Q: What is the target?

A: It is a bacterial protein of the C_GCAxxG_C_C family, possibly a single domain of it. The binder is a nanobody of 124 residues.

Q: Here is the target sequence: MSFKDYLGIKDSLIPRLATGFGGGIGRKGSLCGAFTGSIMAIGMKIGRTDPKDKEAVAKVYGKCREFWDQFEKEFGSNVCYNITGFHLDNEEERQKWLASGGMEKCAAIVEKTAQMLCDFFNEIK

And here is the starting nanobody: QVQLVESGGGLVQAGGSLTLSCVASGRTAIIFVRGWFRQAPGKEREFVAAIGWVERKTNYADSVKGRFTISRDDAKNTVYLQMNSLKPEETAVYYCAASDYVLIRTSESEYDYWGQGTQVTVSS

This is the structural model for those sequences.
Amino acid sequence: MSFKDYLGIKDSLIPRLATGFGGGIGRKGSLCGAFTGSIMAIGMKIGRTDPKDKEAVAKVYGKCREFWDQFEKEFGSNVCYNITGFHLDNEEERQKWLASGGMEKCAAIVEKTAQMLCDFFNEIK
Amino acid sequence: QVQLVESGGGLVQAGGSLTLSCVASGRTAIIFVRGWFRQAPGKEREFVAAIGWVERKTNYADSVKGRFTISRDDAKNTVYLQMNSLKPEETAVYYCAASDYVLIRTSESEYDYWGQGTQVTVSS
Repeated sequence: MSFKDYLGIKDSLIPRLATGFGGGIGRKGSLCGAFTGSIMAIGMKIGRTDPKDKEAVAKVYGKCREFWDQFEKEFGSNVCYNITGFHLDNEEERQKWLASGGMEKCAAIVEKTAQMLCDFFNEIK
Repeated sequence: QVQLVESGGGLVQAGGSLTLSCVASGRTAIIFVRGWFRQAPGKEREFVAAIGWVERKTNYADSVKGRFTISRDDAKNTVYLQMNSLKPEETAVYYCAASDYVLIRTSESEYDYWGQGTQVTVSS
């Protein structure tokens, strides 16, 4: 998946699948959407199509753990609330997040994550 | 581009207080960390304080903890450094700095944008 394809997910079936992960799962502040989107991309690249393929599962789990560690090293956490400091399901806090430039800052995190993911895939042999 | 402009420096008596301001302009939405460094004559520039995306994520050099407070006003794109109980050895040029890296760092090499500096002189 290219950087543009990842960012363009909104115009296909993949944006429908990914919508609920926004705001750390429906604005609950859980796992960051940039992170969960990356996990889906790893699955699309090396995930199993046979439910009995245990070797594929082990490889995917290993790569997800590696990316988890890289993401945490880069951003300090993969949890939306820990990154932003805002409870986005609270309207007053959401307005403060917007005033802080939150939409643009979160977009920058997505862009940095996409670059990390591209580099990560180039290392898979 | 991001531009940073400091203000509020000046002459103050030991034990006194001073508030520095740093206004950011340009592509400020991509700035995650705002901080202050200082450089005394003949010394290397050293970390003073930084504030992250939200006010409660702060870091202070040990030498200023409890006396200095960093804060921000997002509507004005401004960060403040409130300096209380100033000591003569805190005489320095104070620089505002900013980074597009999400985590607070204390090394000057981790900051990409710098102001021109403002002189603080603490007389004994």

Where on the target does it sit?

A: On a mostly helical surface. Numbering sequentially along each chain, the target presents Lys73 to Gly76, Asn82 to Phe86, and helical residues between Trp97 and Lys112. All three of the nanobody's CDR loops reach this site. Every structure and every change in binding described here is a computational prediction, unconfirmed by measurement.

Q: The first step mutates the binder's Phe32 to Ala. What happens?

A: The variant scores below the starting design. Phe32, in CDR1, rests against the target's Lys105, Ala108 and Ile109, a helical patch where even the lysine offers a stretch of hydrocarbon. Alanine leaves only a methyl group to cover it, and no reliable binding pose emerges.

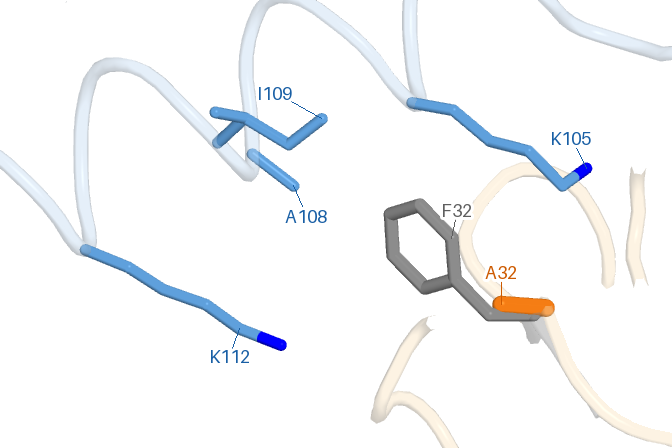
Binder Phe32 (gray) to Ala (orange), overlaid on the earlier pose, with target Lys105, Ala108, Ile109 and Lys112 in blue. In every panel, a dashed line is a polar contact in that particular model; a bond that most other predictions lack is treated as absent in the text.

Q: What about Phe32 to Met?

A: It is a poorer predicted binder than the start. Methionine is long and nonpolar, but flexible where the ring is flat and rigid. The complex is too uncertain to show whether it reaches the same patch.

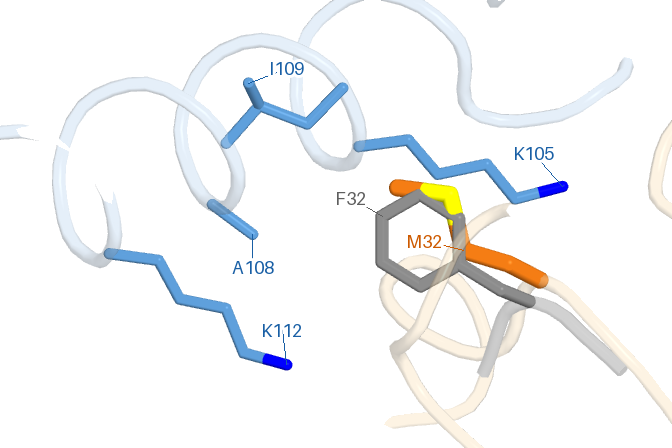
Binder Phe32 to Met, near target Lys105, Ala108, Ile109 and Lys112.

Q: And Phe32 to Leu?

A: Leucine underperforms the starting design in silico, again without a trustworthy pose. It keeps much of phenylalanine's hydrophobic character, which suggests that the patch around the target's Ile109 also needs a particular shape or reach.

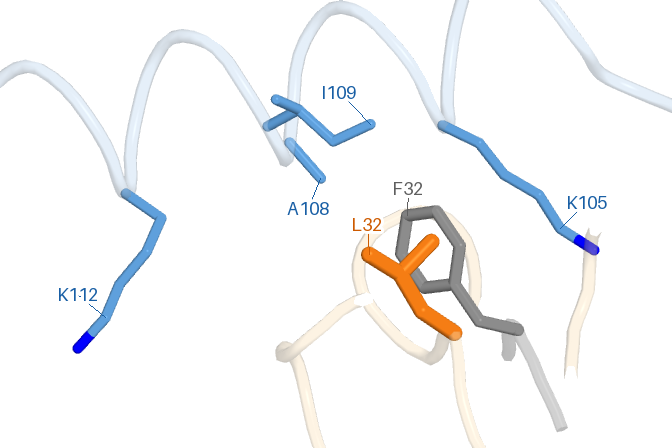
Binder Phe32 to Leu, beside target Lys105, Ala108, Ile109 and Lys112.

Q: How does Leu103 to Trp fare in the binder's CDR3?

A: It scores below the start. Leu103 lies against the target's Phe75 and Gly76, where a helix gives way to a loop. Tryptophan's double ring may fit that contour badly, though the variant's placement is too doubtful to tell.

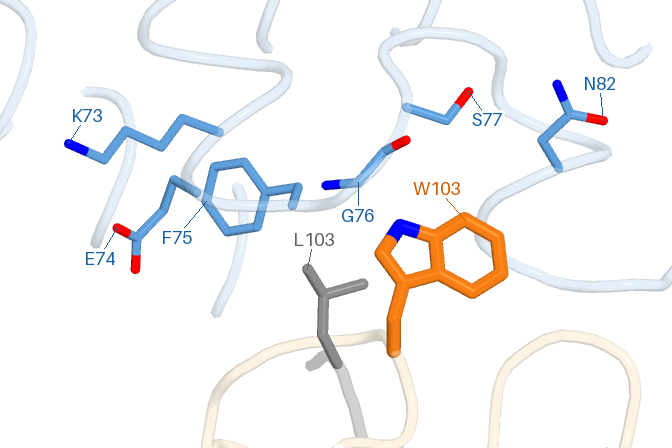
Binder Leu103 to Trp, with target Lys73 to Ser77 and Asn82.

Q: What does Phe32 to His do in the binder?

A: It gives a poorer predicted binder than the start, with no dependable pose. Histidine has a flat ring, but a smaller and more polar one, probably a weaker partner for the target's nonpolar Ala108 and Ile109.

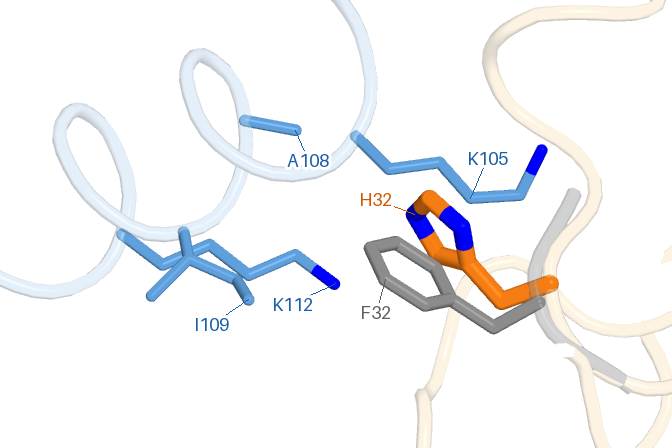
Binder Phe32 to His, overlaid on the earlier pose near target Lys105, Ala108, Ile109 and Lys112.

Q: And the binder's Leu103 to Asn?

A: This variant underperforms the start in silico and cannot be placed with confidence. Asparagine branches like leucine but ends in a polar amide, so it plausibly gives up the hydrophobic contact with the target's Phe75.

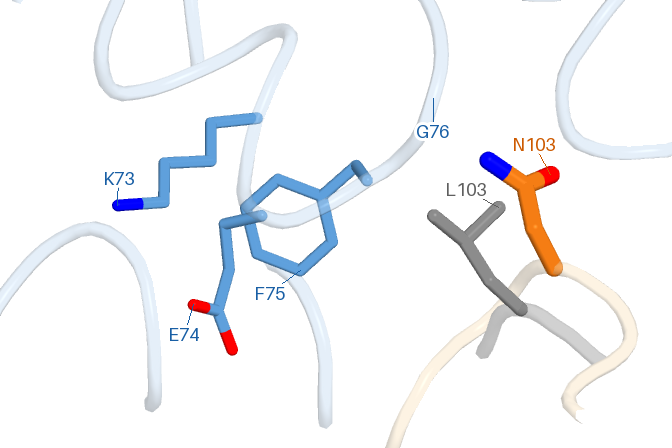
Binder Leu103 to Asn, next to target Lys73 to Gly76.

Q: What comes of the binder's Phe32 to Val?

A: Valine scores below the starting design. It is nonpolar but short, and likely cannot span the target's Lys105, Ala108 and Ile109 as the ring does. There is no credible pose to confirm that.

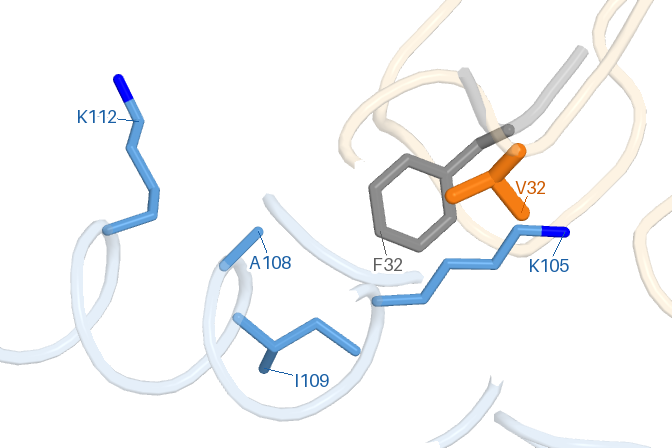
Binder Phe32 to Val, with target Lys105, Ala108, Ile109 and Lys112.

Q: Suppose Phe32 goes to Asp?

A: That is a poorer predicted binder than the start, and its position on the target is unresolved. A carboxylate could in principle pair with the target's Lys105 or Lys112, but any such attraction apparently fails to make up for losing the ring.

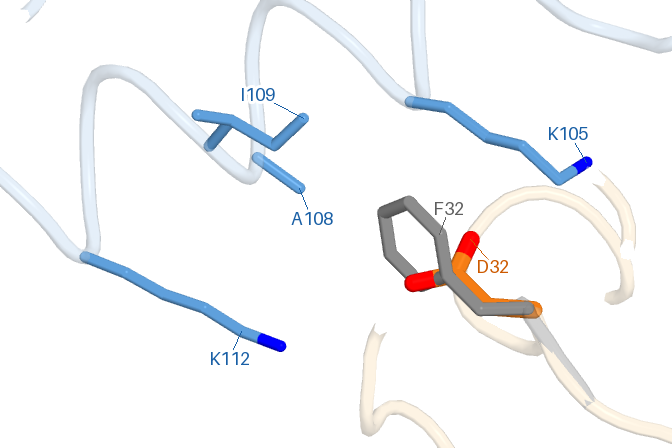
Binder Phe32 to Asp, overlaid on the earlier pose beside target Lys105, Ala108, Ile109 and Lys112.

Q: How about the binder's Leu103 to Tyr?

A: Tyrosine underperforms the start in silico, with no reliable pose. Two large aromatics and a small polar residue have now fallen short here, suggesting that the surface at the target's Phe75 and Gly76 suits a medium-sized aliphatic side chain. The starting sequence remains the best design so far.

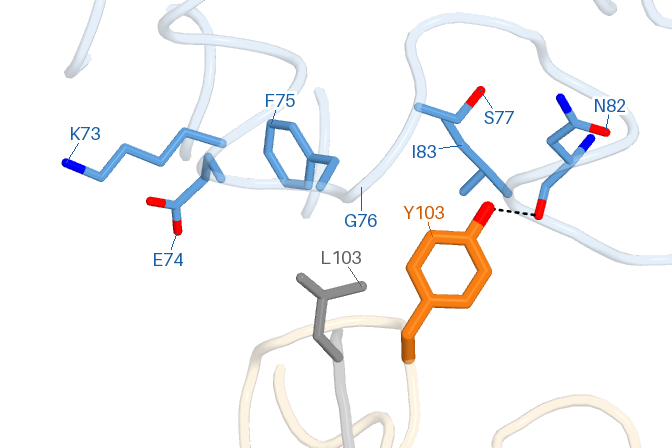
Binder Leu103 to Tyr, near target Lys73 to Ser77, Asn82 and Ile83.

Q: What follows from Ile30 to Thr, in the binder's CDR1?

A: It scores above the start and becomes the best design so far. Ile30 has no consistent contact with the target, whereas Thr30 settles against the target's Ala108. A smaller, less hydrophobic side chain may sit more comfortably at this edge of the interface.

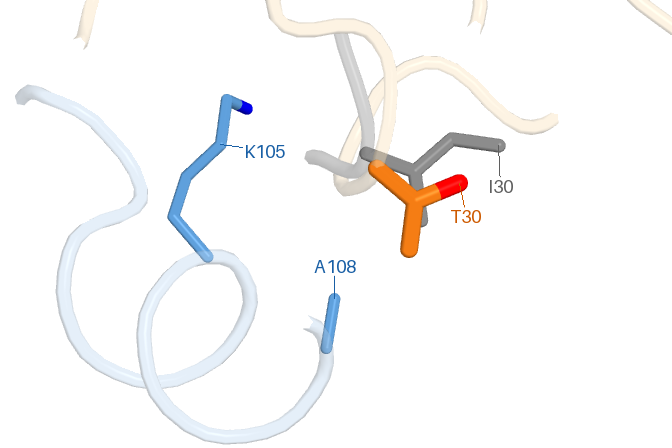
Binder Ile30 to Thr, with target Lys105 and Ala108.

Q: With Thr30 in place, what does the binder's Val102 to Ile do?

A: It scores about level with the best design so far, so valine stays. In that design, this CDR3 valine touches the target's Phe75 and Lys112. Isoleucine touches only Phe75, and the binder's Thr30 also loses its contact with Ala108. The extra carbon finds no new partner, and the lost contacts carry no evident cost.

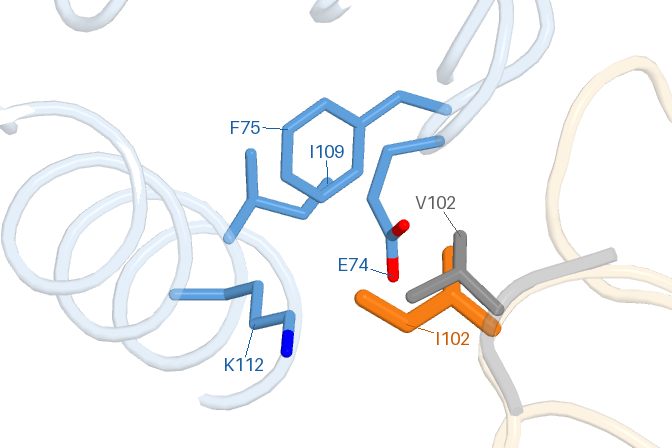
Binder Val102 to Ile, among target Glu74, Phe75, Ile109 and Lys112.

Q: And Trp53 to Val, in the binder's CDR2?

A: That is a far poorer predicted binder than the best design so far. Trp53 nestles against the target's Thr84, Gly102 and Lys105 and hydrogen-bonds to Ser100. Valine has neither the broad ring nor a side-chain hydrogen-bond donor, and the variant has no convincing pose. Tryptophan looks like an anchor, though this mutation cannot separate the value of its bulk from that of its bond.

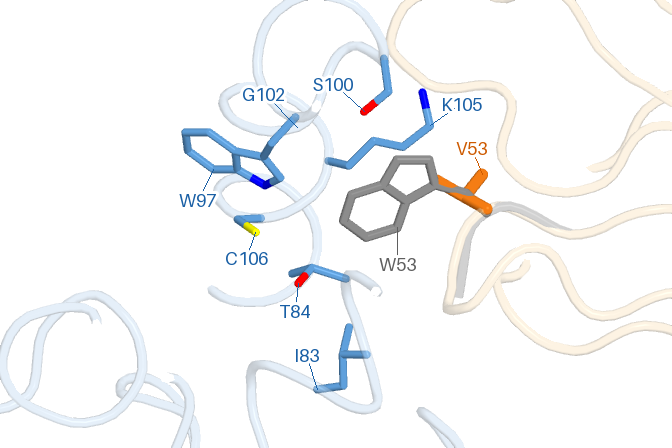
Binder Trp53 to Val, overlaid on the earlier pose with target Ile83, Thr84, Trp97, Ser100, Gly102, Lys105 and Cys106.

Q: What if the binder's Thr30 becomes Ala?

A: It performs about the same in silico as the best design so far, and threonine is kept. Where Thr30 leans on the target's Ala108, Ala30 only grazes it and Lys105, while the binder's Trp53 gains contact with the target's Ile83. Threonine's hydroxyl thus seems dispensable, and its advantage may lie mainly in being smaller than isoleucine.

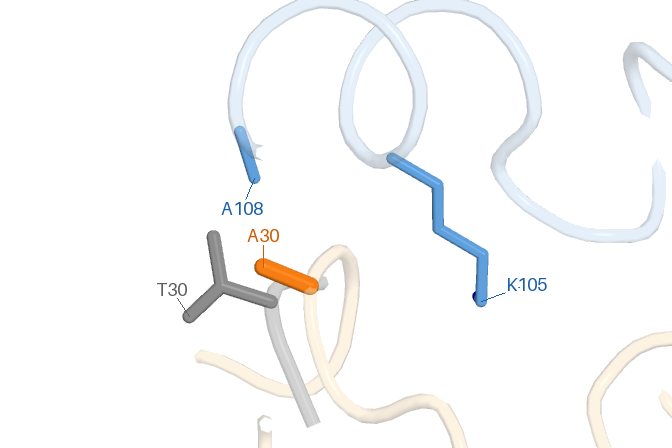
Binder Thr30 to Ala, beside target Lys105 and Ala108.

Q: How does Glu55 to Gly turn out, in the binder's CDR2?

A: It outperforms the best design so far in silico and takes its place. Glu55 makes backbone-to-backbone hydrogen bonds with the target's Asn82 and Ile83. Gly55 keeps only the one to Ile83, and the binder's Phe32 picks up the target's Lys112. These contacts do not clearly explain the gain. Since the bonding here uses the main chain, dropping the side chain may let the loop settle with less strain.

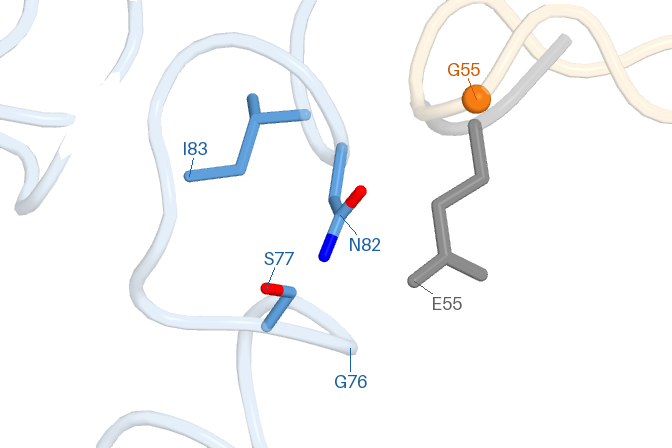
Binder Glu55 to Gly, near target Gly76, Ser77, Asn82 and Ile83.

Q: On the design with Thr30 and Gly55, what about Thr28 to Ile?

A: It is neither a better nor a poorer predicted binder to any clear degree, so Thr28 stays. Both residues merely brush the target's Lys105 from the rim of CDR1, where added hydrophobic surface has little to bury against.

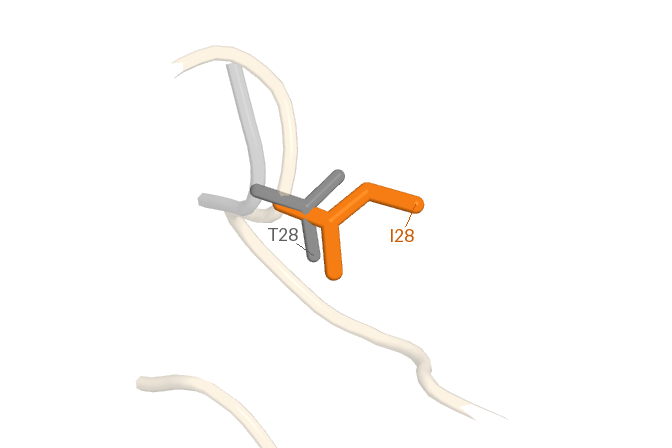
Binder Thr28 to Ile, with no target residue close enough to be drawn.

Q: And the binder's Val102 to Phe?

A: It scores above the best design so far and is carried forward. Valine reaches the target's Phe75 and Lys112, while phenylalanine keeps both and adds Glu74, Ala108 and Ile109. Elsewhere, the binder's Trp53 gains contact with the target's Trp97, and the binder's Phe32 loses Lys112. The ring appears to bridge two helical stretches of the target, covering nonpolar surface that valine and isoleucine are too short to span.

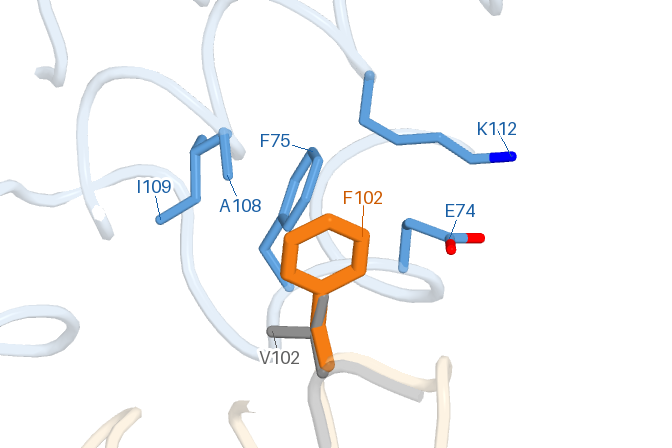
Binder Val102 to Phe, among target Glu74, Phe75, Ala108, Ile109 and Lys112.

Q: With Phe102 added, what does Ala29 to Lys do in the binder's CDR1?

A: It scores about even with the best design so far and is not kept. Like alanine, lysine touches the target's Glu104 and hydrogen-bonds to Lys105 through its own backbone. Despite the opposite charges, no salt bridge to Glu104 appears. The binder's Thr30 gains contact with Glu104, and its Arg56 bonds to the backbone of the target's Gly85, without clear benefit.

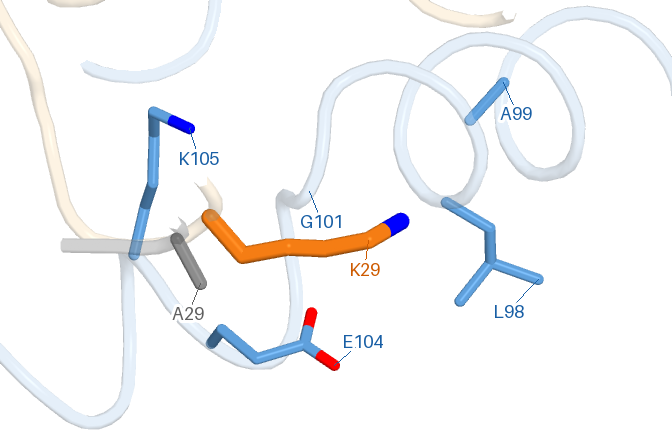
Binder Ala29 to Lys, with target Leu98, Ala99, Gly101, Glu104 and Lys105.

Q: What happens with the binder's Gly55 to His?

A: It underperforms the best design so far in silico, so glycine stays. Histidine retains the backbone bond with the target's Ile83, and also lies against Asn82 and hydrogen-bonds to its backbone. The binder's Arg56 gains a bond to the backbone of the target's Gly85, but its Trp53 loses contact with the target's Trp97. Added contacts need not mean tighter predicted binding. With both glutamate and histidine trailing glycine, a sizeable side chain here may hinder the seating of CDR2.

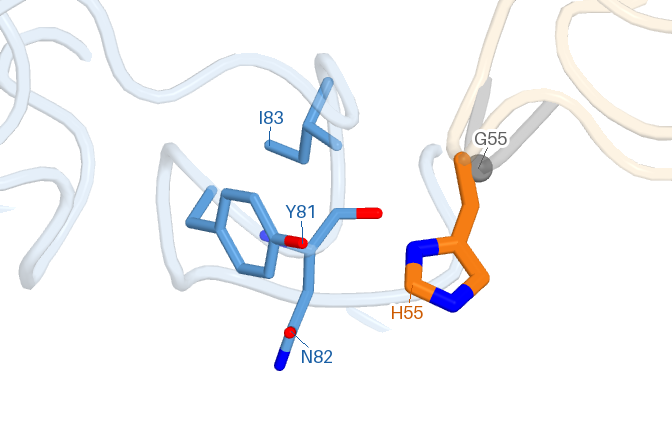
Binder Gly55 to His, next to target Tyr81, Asn82 and Ile83.

Q: Which design is best overall?

A: The one combining Ile30 to Thr, Glu55 to Gly and Val102 to Phe. It is a far better predicted binder than the start, although its modelled interface is only moderately confident.

Its sequence is: QVQLVESGGGLVQAGGSLTLSCVASGRTATIFVRGWFRQAPGKEREFVAAIGWVGRKTNYADSVKGRFTISRDDAKNTVYLQMNSLKPEETAVYYCAASDYFLIRTSESEYDYWGQGTQVTVSS

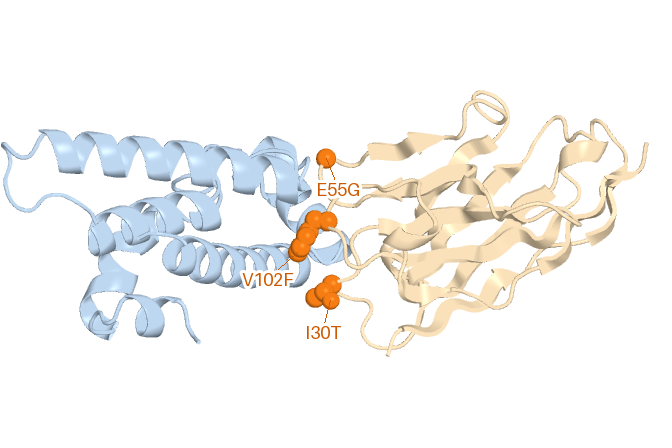
The whole final complex, with the target pale blue, the binder pale orange and the side chains that differ from the start as orange spheres.

Q: What does this target want from a binder?

A: The predictions favor an interface carried by three aromatics and a leucine. The binder's Trp53 covers the target's Thr84, Trp97, Gly102 and Lys105 and bonds to Ser100. Its Phe32 covers Lys105, Ala108 and Ile109, and its Phe102 spans from Glu74 and Phe75 to Ala108, Ile109 and Lys112. Its Leu103 supplies a medium-sized nonpolar side chain against the target's Glu74 to Gly76.

Around that core, they favor a small residue at binder position 30 and glycine at 55, whose backbone bonds to the target's Ile83. Binder positions 28 and 29 tolerate the mutations tried but gain nothing from them. The predictions argue against shrinking Trp53, replacing Phe32 with aliphatic, polar or charged residues, putting large aromatics or a polar amide at 103, and adding bulk at 55.